Q: What surface does this minibinder cover on its target, a bacterial RNA polymerase sigma factor?

The target sequence is: MGASEGLTDWVRRAAHGEASAYSEIYRRTRPLVARLVGGFAQLDSDEVEDVIQETFVRAFRALPRLKEPGAFESWLLSIARNRARTRLERKSSTRRLEEDVADPEPEPVPHIPEALQLERDIEVVRRLIAELPEGEEKRTVHLFYVEGELSAREIAEKLGVGKSAVTMRLERFRSRIKRELLRRVLAGRWE

The starting binder, 65 residues long, is: MTSRERKARLRELMSRVDPSRLSPEDRRIFAAVKVLAALQIGGPSVRPADADALEGLLAGLLARQ

Structure prediction before any mutation:
Amino acid sequence: MGASEGLTDWVRRAAHGEASAYSEIYRRTRPLVARLVGGFAQLDSDEVEDVIQETFVRAFRALPRLKEPGAFESWLLSIARNRARTRLERKSSTRRLEEDVADPEPEPVPHIPEALQLERDIEVVRRLIAELPEGEEKRTVHLFYVEGELSAREIAEKLGVGKSAVTMRLERFRSRIKRELLRRVLAGRWE
Amino acid sequence: MTSRERKARLRELMSRVDPSRLSPEDRRIFAAVKVLAALQIGGPSVRPADADALEGLLAGLLARQ
Repeated sequence: MGASEGLTDWVRRAAHGEASAYSEIYRRTRPLVARLVGGFAQLDSDEVEDVIQETFVRAFRALPRLKEPGAFESWLLSIARNRARTRLERKSSTRRLEEDVADPEPEPVPHIPEALQLERDIEVVRRLIAELPEGEEKRTVHLFYVEGELSAREIAEKLGVGKSAVTMRLERFRSRIKRELLRRVLAGRWE
Repeated sequence: MTSRERKARLRELMSRVDPSRLSPEDRRIFAAVKVLAALQIGGPSVRPADADALEGLLAGLLARQ
């Protein structure tokens, strides 16, 4: 189950609802999608990024219905190819021959297990939010980050304080998170 | 992609997520993701691996809302 887990295992975990598995699938397969979509010479860099994004949202939305997790990579690339071709058809009002696009070859997977580190960082943030003492800072952080529907200005109005007070509370909280994340990295390196 | 482009992409992806459409668990994940993304955006640069991890989580949230 360590850092050498195959893509199929991550796809199966995402299909069963494990949110962090999506980030690992994305990390492993984005370079392949980007190389494929980037091979469409008529797409500019912004269009390439849009196609990549659309590809992953579509693939992830359909992921629970994928019967063969081992087919995910080839299935993902077919979605990417179709999205790129559809984008080009909308740009052109004239007939054009479809250009050959070289399929990307797999590249070695980076050895750093970023998905595992992200799960730990999410846990740290959740715990630090929960550990905030009851009061104005916790209320501000909760409204801004947890509920997420109000701007800093709107929170200031709701709480009856200046916008600078809200901003300072949020900055203080982020600094605390940054320090704790750094502490954990340093502790892990000096064991 | 440059760090500036990665920051802009993170901002755009986060703006597409509607927390009222998320499950309670995904809402908590999104809250943490927003904090982590803010640290990346406010820093001098963004490591590609960190941006990819956040972007993948955000794409997953968008797919499930």

A: It covers two largely helical patches. The binder's first and third helices lie against one that includes target Tyr26, Gln53 and Phe60, while its second helix meets another around target Val125, Tyr145 and Phe173. All structures and binding effects here are computed, and none is measured.

Q: Call the best design so far the incumbent. True or false: the p.Lys34Ala mutant is predicted to bind less tightly than the incumbent.

A: True, less tightly. Binder Lys34, in the second helix, rests against target Tyr145 and hydrogen-bonds to its backbone. Alanine has neither the reach nor the donor group, which may explain why the mutant has no reliable predicted placement.

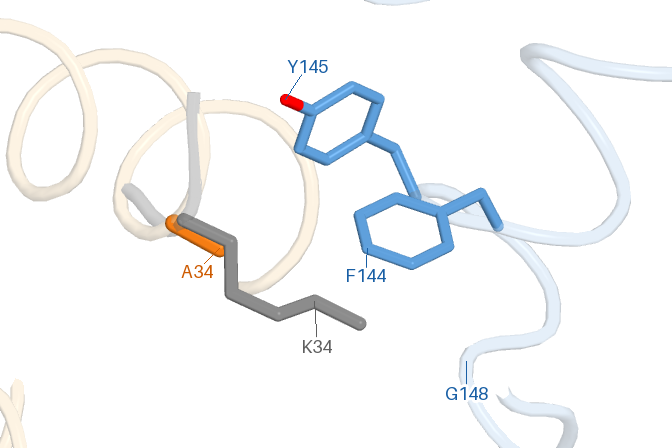
Binder p.Lys34Ala is overlaid on the earlier pose, with the old side chain gray, the new one orange, and target Phe144, Tyr145 and Gly148 blue. The close-ups each come from a single predicted structure, whose polar contacts are dashed; some don't hold up in repeat predictions, and the text doesn't count them.

Q: Is p.Asp52Gln bad news for binding?

A: Neither good nor bad, as modelled. In the third helix, binder Asp52 touches target Tyr26, whereas glutamine touches target Arg30. The pose shifts, and binder Arg9 and Leu39 lose their packing against target Gln53 and Ile177, respectively. The rearrangement brings no clear advantage, so Asp52 stays.

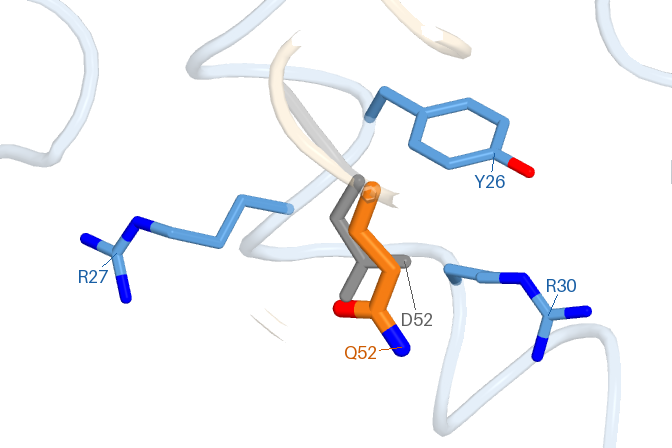
Binder p.Asp52Gln is shown with target Tyr26, Arg27 and Arg30.

Q: Rank p.Glu55Asp against the incumbent: which binds more strongly?

A: The incumbent is predicted to. Binder Glu55, in the third helix, packs against and hydrogen-bonds to target Tyr26, and forms a salt bridge with target Arg30. The mutant cannot be placed with confidence. Aspartate keeps the charge but is a carbon shorter, so reach probably matters here.

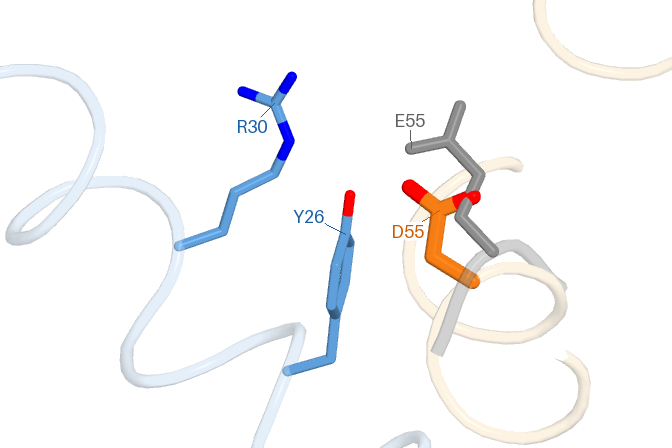
Binder p.Glu55Asp is overlaid on the earlier pose beside target Tyr26 and Arg30.

Q: Does p.Leu39Glu leave binding intact?

A: No, it impairs predicted binding. From the second helix, binder Leu39 lies against target Arg174, Ile177 and Lys178. Glutamate might seem suited to those basic neighbours, yet no dependable pose emerges. Arginine and lysine also have long hydrocarbon stems, and these, with the isoleucine, plausibly favor a nonpolar partner.

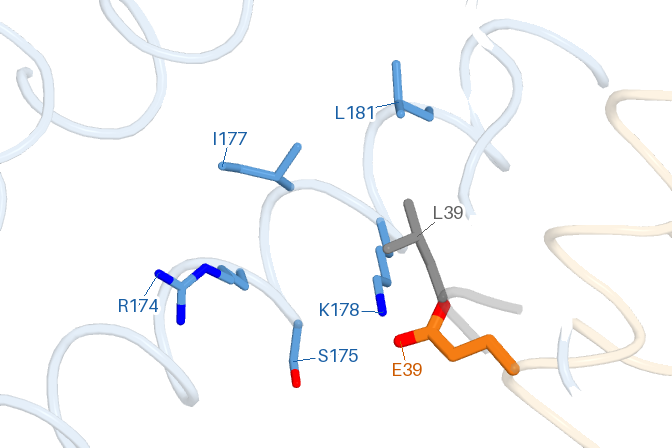
Binder p.Leu39Glu is shown near target Arg174, Ile177 and Lys178.

Q: Suppose p.Val35Met and p.Arg64Lys are both present. Does this become a poorer binder?

A: Yes, a poorer one in the prediction. Binder Val35 nestles among target Val125, Tyr145, Phe173 and Ile177, while binder Arg64, near the end of the third helix, lies on target Ala19 and Tyr22. The mutant's placement is uncertain. Methionine may be too long, or lysine may lack arginine's broad, flat tip, but their effects cannot be separated.

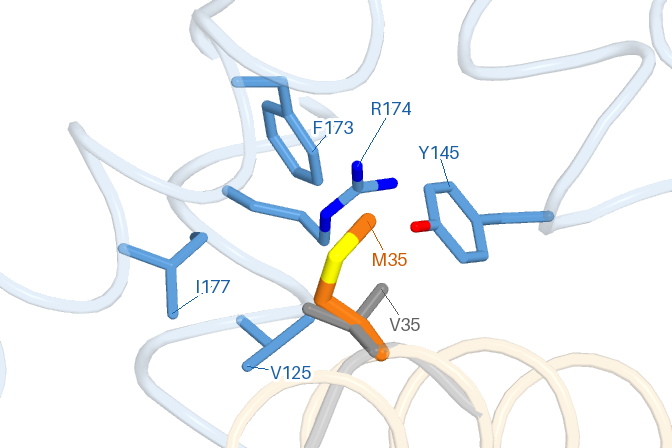
Binder p.Val35Met is overlaid on the earlier pose among target Val125, Tyr145, Phe173 and Ile177.

Q: True or false: the p.Ala59Leu mutant binds less tightly than the incumbent.

A: False; it is expected to bind more tightly. Binder Ala59, in the third helix, packs only against target Phe60. Leucine keeps that contact and also reaches target Tyr26, apparently filling nonpolar space between the aromatic rings. This mutant becomes the incumbent.

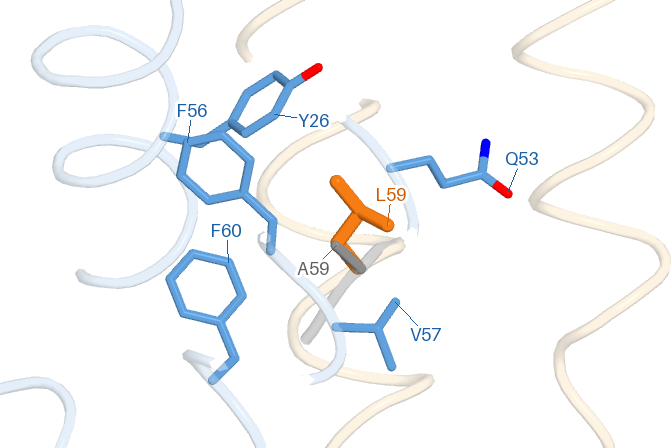
Binder p.Ala59Leu is shown with target Tyr26, Phe56 and Phe60.

Q: Does p.Gly56Pro spell trouble for binding?

A: Yes, the computed loss is large. Binder Gly56 only grazes target Tyr22, Ser23, Tyr26 and Phe60, and with proline there is no convincing pose. Proline lacks the backbone hydrogen that a helix uses for bonding, so it may distort the third helix, or its ring may crowd the target.

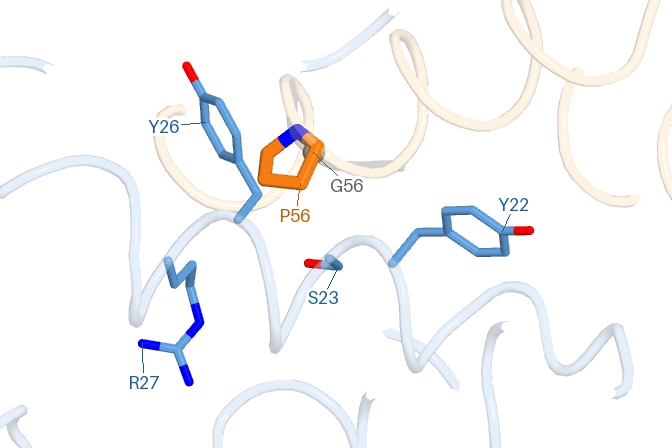
Binder p.Gly56Pro is overlaid on the earlier pose near target Tyr22, Ser23, Tyr26 and Arg27.

Q: Which binds more strongly, p.Val35Tyr or the incumbent?

A: The incumbent, by a wide predicted margin. Binder Val35 points from the second helix into the hydrophobic cluster around target Val125 and Phe173. The mutant has no trustworthy placement, and tyrosine's large ring and polar hydroxyl probably do not fit where a compact valine does.

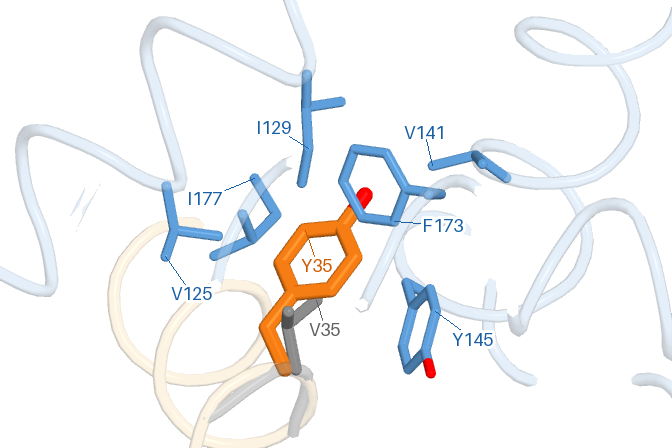
Binder p.Val35Tyr is overlaid on the earlier pose among target Val125, Tyr145, Phe173 and Ile177.

Q: Is binding left intact by p.Arg64Met?

A: No, modelled binding is severely impaired. Binder Arg64 lies against target Ala19 and Tyr22, and methionine gives no reliable pose. Arginine's flat, charged group may suit the tyrosine ring, though these modest contacts do not explain so large a loss.

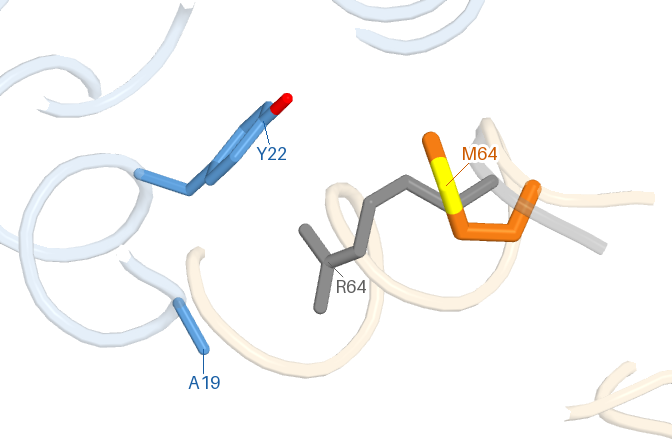
Binder p.Arg64Met is overlaid on the earlier pose beside target Ala19 and Tyr22.

Q: Suppose the binder carries p.Val35Ile and p.Ser45Thr. Is it a poorer binder?

A: No, it is predicted to be a better one. Binder Ile35 touches target Val125, Tyr145, Phe173 and Ile177, just as valine does. At binder position 45, in a loop, neither serine nor threonine keeps a steady contact. Elsewhere, binder Leu57 gains contact with target Ala19. Isoleucine may fill the cluster better while keeping valine's branching, but neither substitution is tested alone. Both join Leu59 in the incumbent.

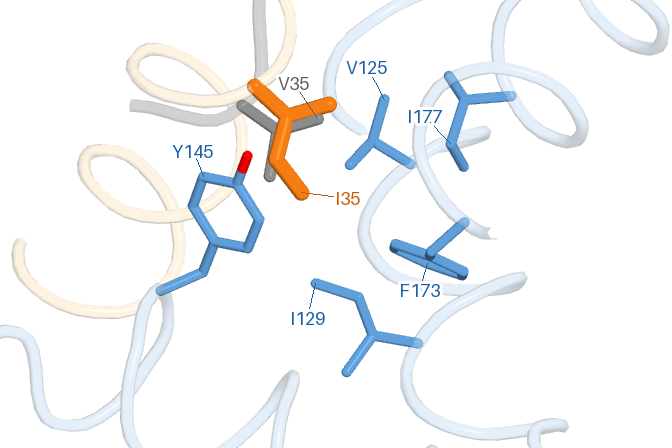
Binder p.Val35Ile is shown among target Val125, Tyr145, Phe173 and Ile177.

Q: True or false: the p.Arg9Phe mutant binds less tightly than the incumbent.

A: True, and the predicted drop is large. In the incumbent, binder Arg9 on the first helix forms a salt bridge with target Glu49, although it also lies near the like-charged target Arg30. Phenylalanine removes that possible repulsion, yet leaves the pose uncertain. Losing the salt bridge and putting a nonpolar ring among charges probably cost more.

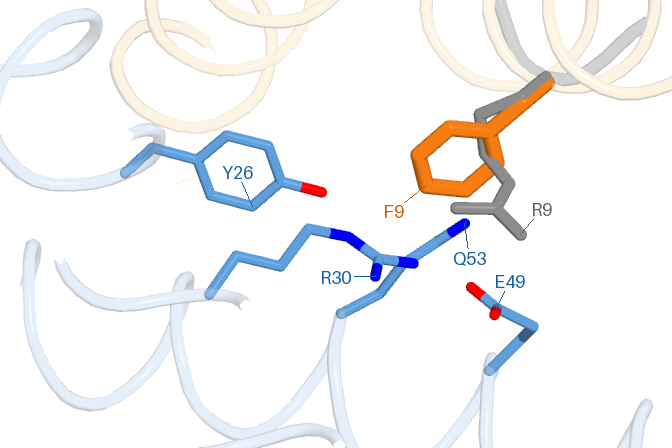
Binder p.Arg9Phe is overlaid on the earlier pose near target Arg30, Glu49 and Gln53.

Q: Are p.Leu36Tyr and p.Leu39Ile together bad news for binding?

A: Yes, very bad news in the prediction. Binder Leu36 lies against target Asp121, Ile122 and Val125, and binder Leu39 against target Arg174 and Lys178. No credible pose is found for the mutant. Tyrosine's bulk or isoleucine's different branching could unseat the second helix, and either or both may be responsible.

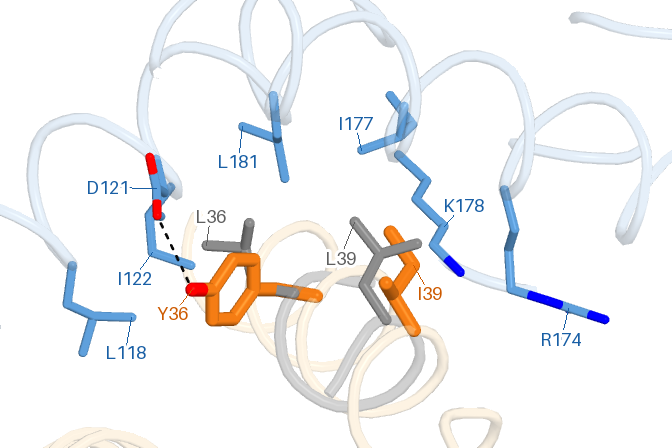
Binder p.Leu36Tyr and p.Leu39Ile are shown with target Asp121, Ile122, Arg174 and Lys178.

Q: How does p.Gly42Met rank against the incumbent?

A: The mutant appears far stronger, as modelled. Binder Gly42, in the second helix, has no lasting target contact, whereas methionine packs against target Ile122, Val125 and Tyr145. Its flexible, nonpolar side chain probably supplies a new anchor.

The pose also shifts. Binder Ile35 gains target Asp121 and Val124, and binder Arg28 leaves the like-charged target Arg126 and meets Val185. Binder Ala31 and Ala32 lose target Val146 and Ile122, respectively. The benefit may therefore reflect the whole rearrangement. This mutant becomes the incumbent.

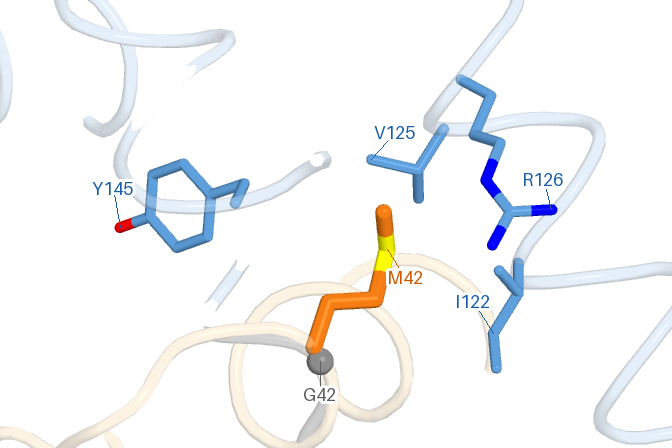
Binder p.Gly42Met is shown with target Ile122, Val125, Arg126 and Tyr145, with the old binder laid onto the new pose.

Q: Does p.Lys34Arg leave binding intact?

A: Yes, predicted binding is essentially untouched. In the shifted pose, binder Lys34 only brushes target Gln117 and Asp121. Arginine packs against the former and forms a salt bridge with the latter, while binder Arg9 loses its packing on target Glu49. A surface salt bridge competes with water, which may limit its value. Lys34 stays.

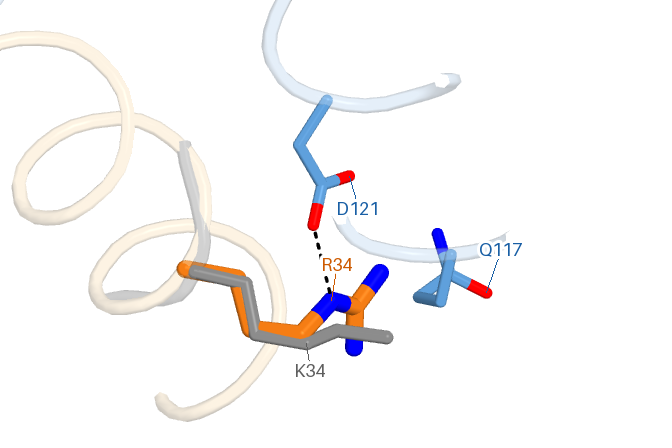
Binder p.Lys34Arg is shown with target Gln117 and Asp121.

Q: Suppose p.Arg28Phe is present. Does the binder become poorer?

A: No, it is expected to be about as good as before. Binder Arg28, in the second helix, touches target Val185, and phenylalanine adds target Gly188, Arg189 and Trp190. Meanwhile, binder Arg9 loses its packing on target Glu49 and approaches the positive target Arg30. These changes may cancel, or contacts at the target's chain end may be worth little. Arg28 stays.

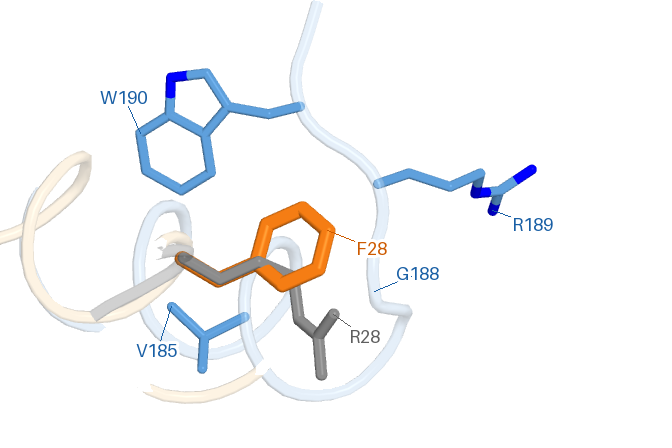
Binder p.Arg28Phe is shown with target Val185, Gly188, Arg189 and Trp190.

Q: Which design ranks best overall?

A: The one carrying p.Val35Ile, p.Gly42Met, p.Ser45Thr and p.Ala59Leu. It is predicted to bind far better than the start, with a confidently modelled interface.

Its sequence is: MTSRERKARLRELMSRVDPSRLSPEDRRIFAAVKILAALQIMGPTVRPADADALEGLLLGLLARQ

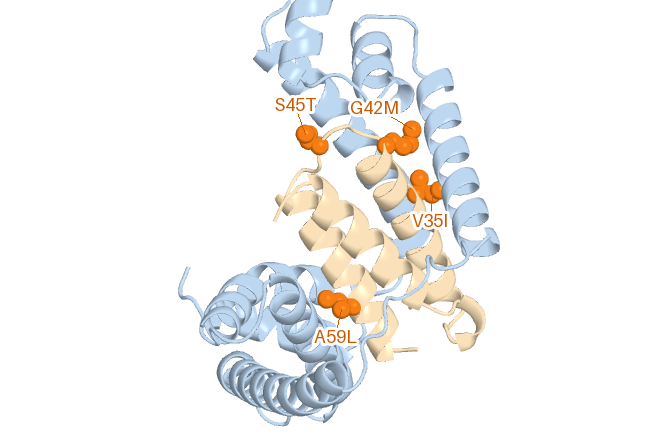
The final complex shows the target in pale blue and the binder in pale orange, with side chains that differ from the start as orange spheres.

Q: What does this target want from a binder?

A: The predictions favor well-fitted nonpolar side chains on both patches. Binder Met42 and Leu39 cover the region around target Val125 and Tyr145, with binder Ile35 and Leu36 alongside against target Leu181. On the other patch, binder Leu59 spans target Tyr26 and Phe60. Around these, the predictions favor long charged side chains: binder Arg9 by target Glu49 and Asp50, binder Glu55 reaching target Tyr26, and binder Arg64 against target Tyr22.

They disfavor proline at binder position 56, tyrosine at 35, glutamate at 39, phenylalanine at 9, methionine at 64, and trimming 34 to alanine or 55 to aspartate, although all those comparisons precede the shift that comes with Met42. Extra contacts from binder Phe28 or Arg34 bring no clear predicted gain, so where a side chain fits seems to matter more than how much it touches.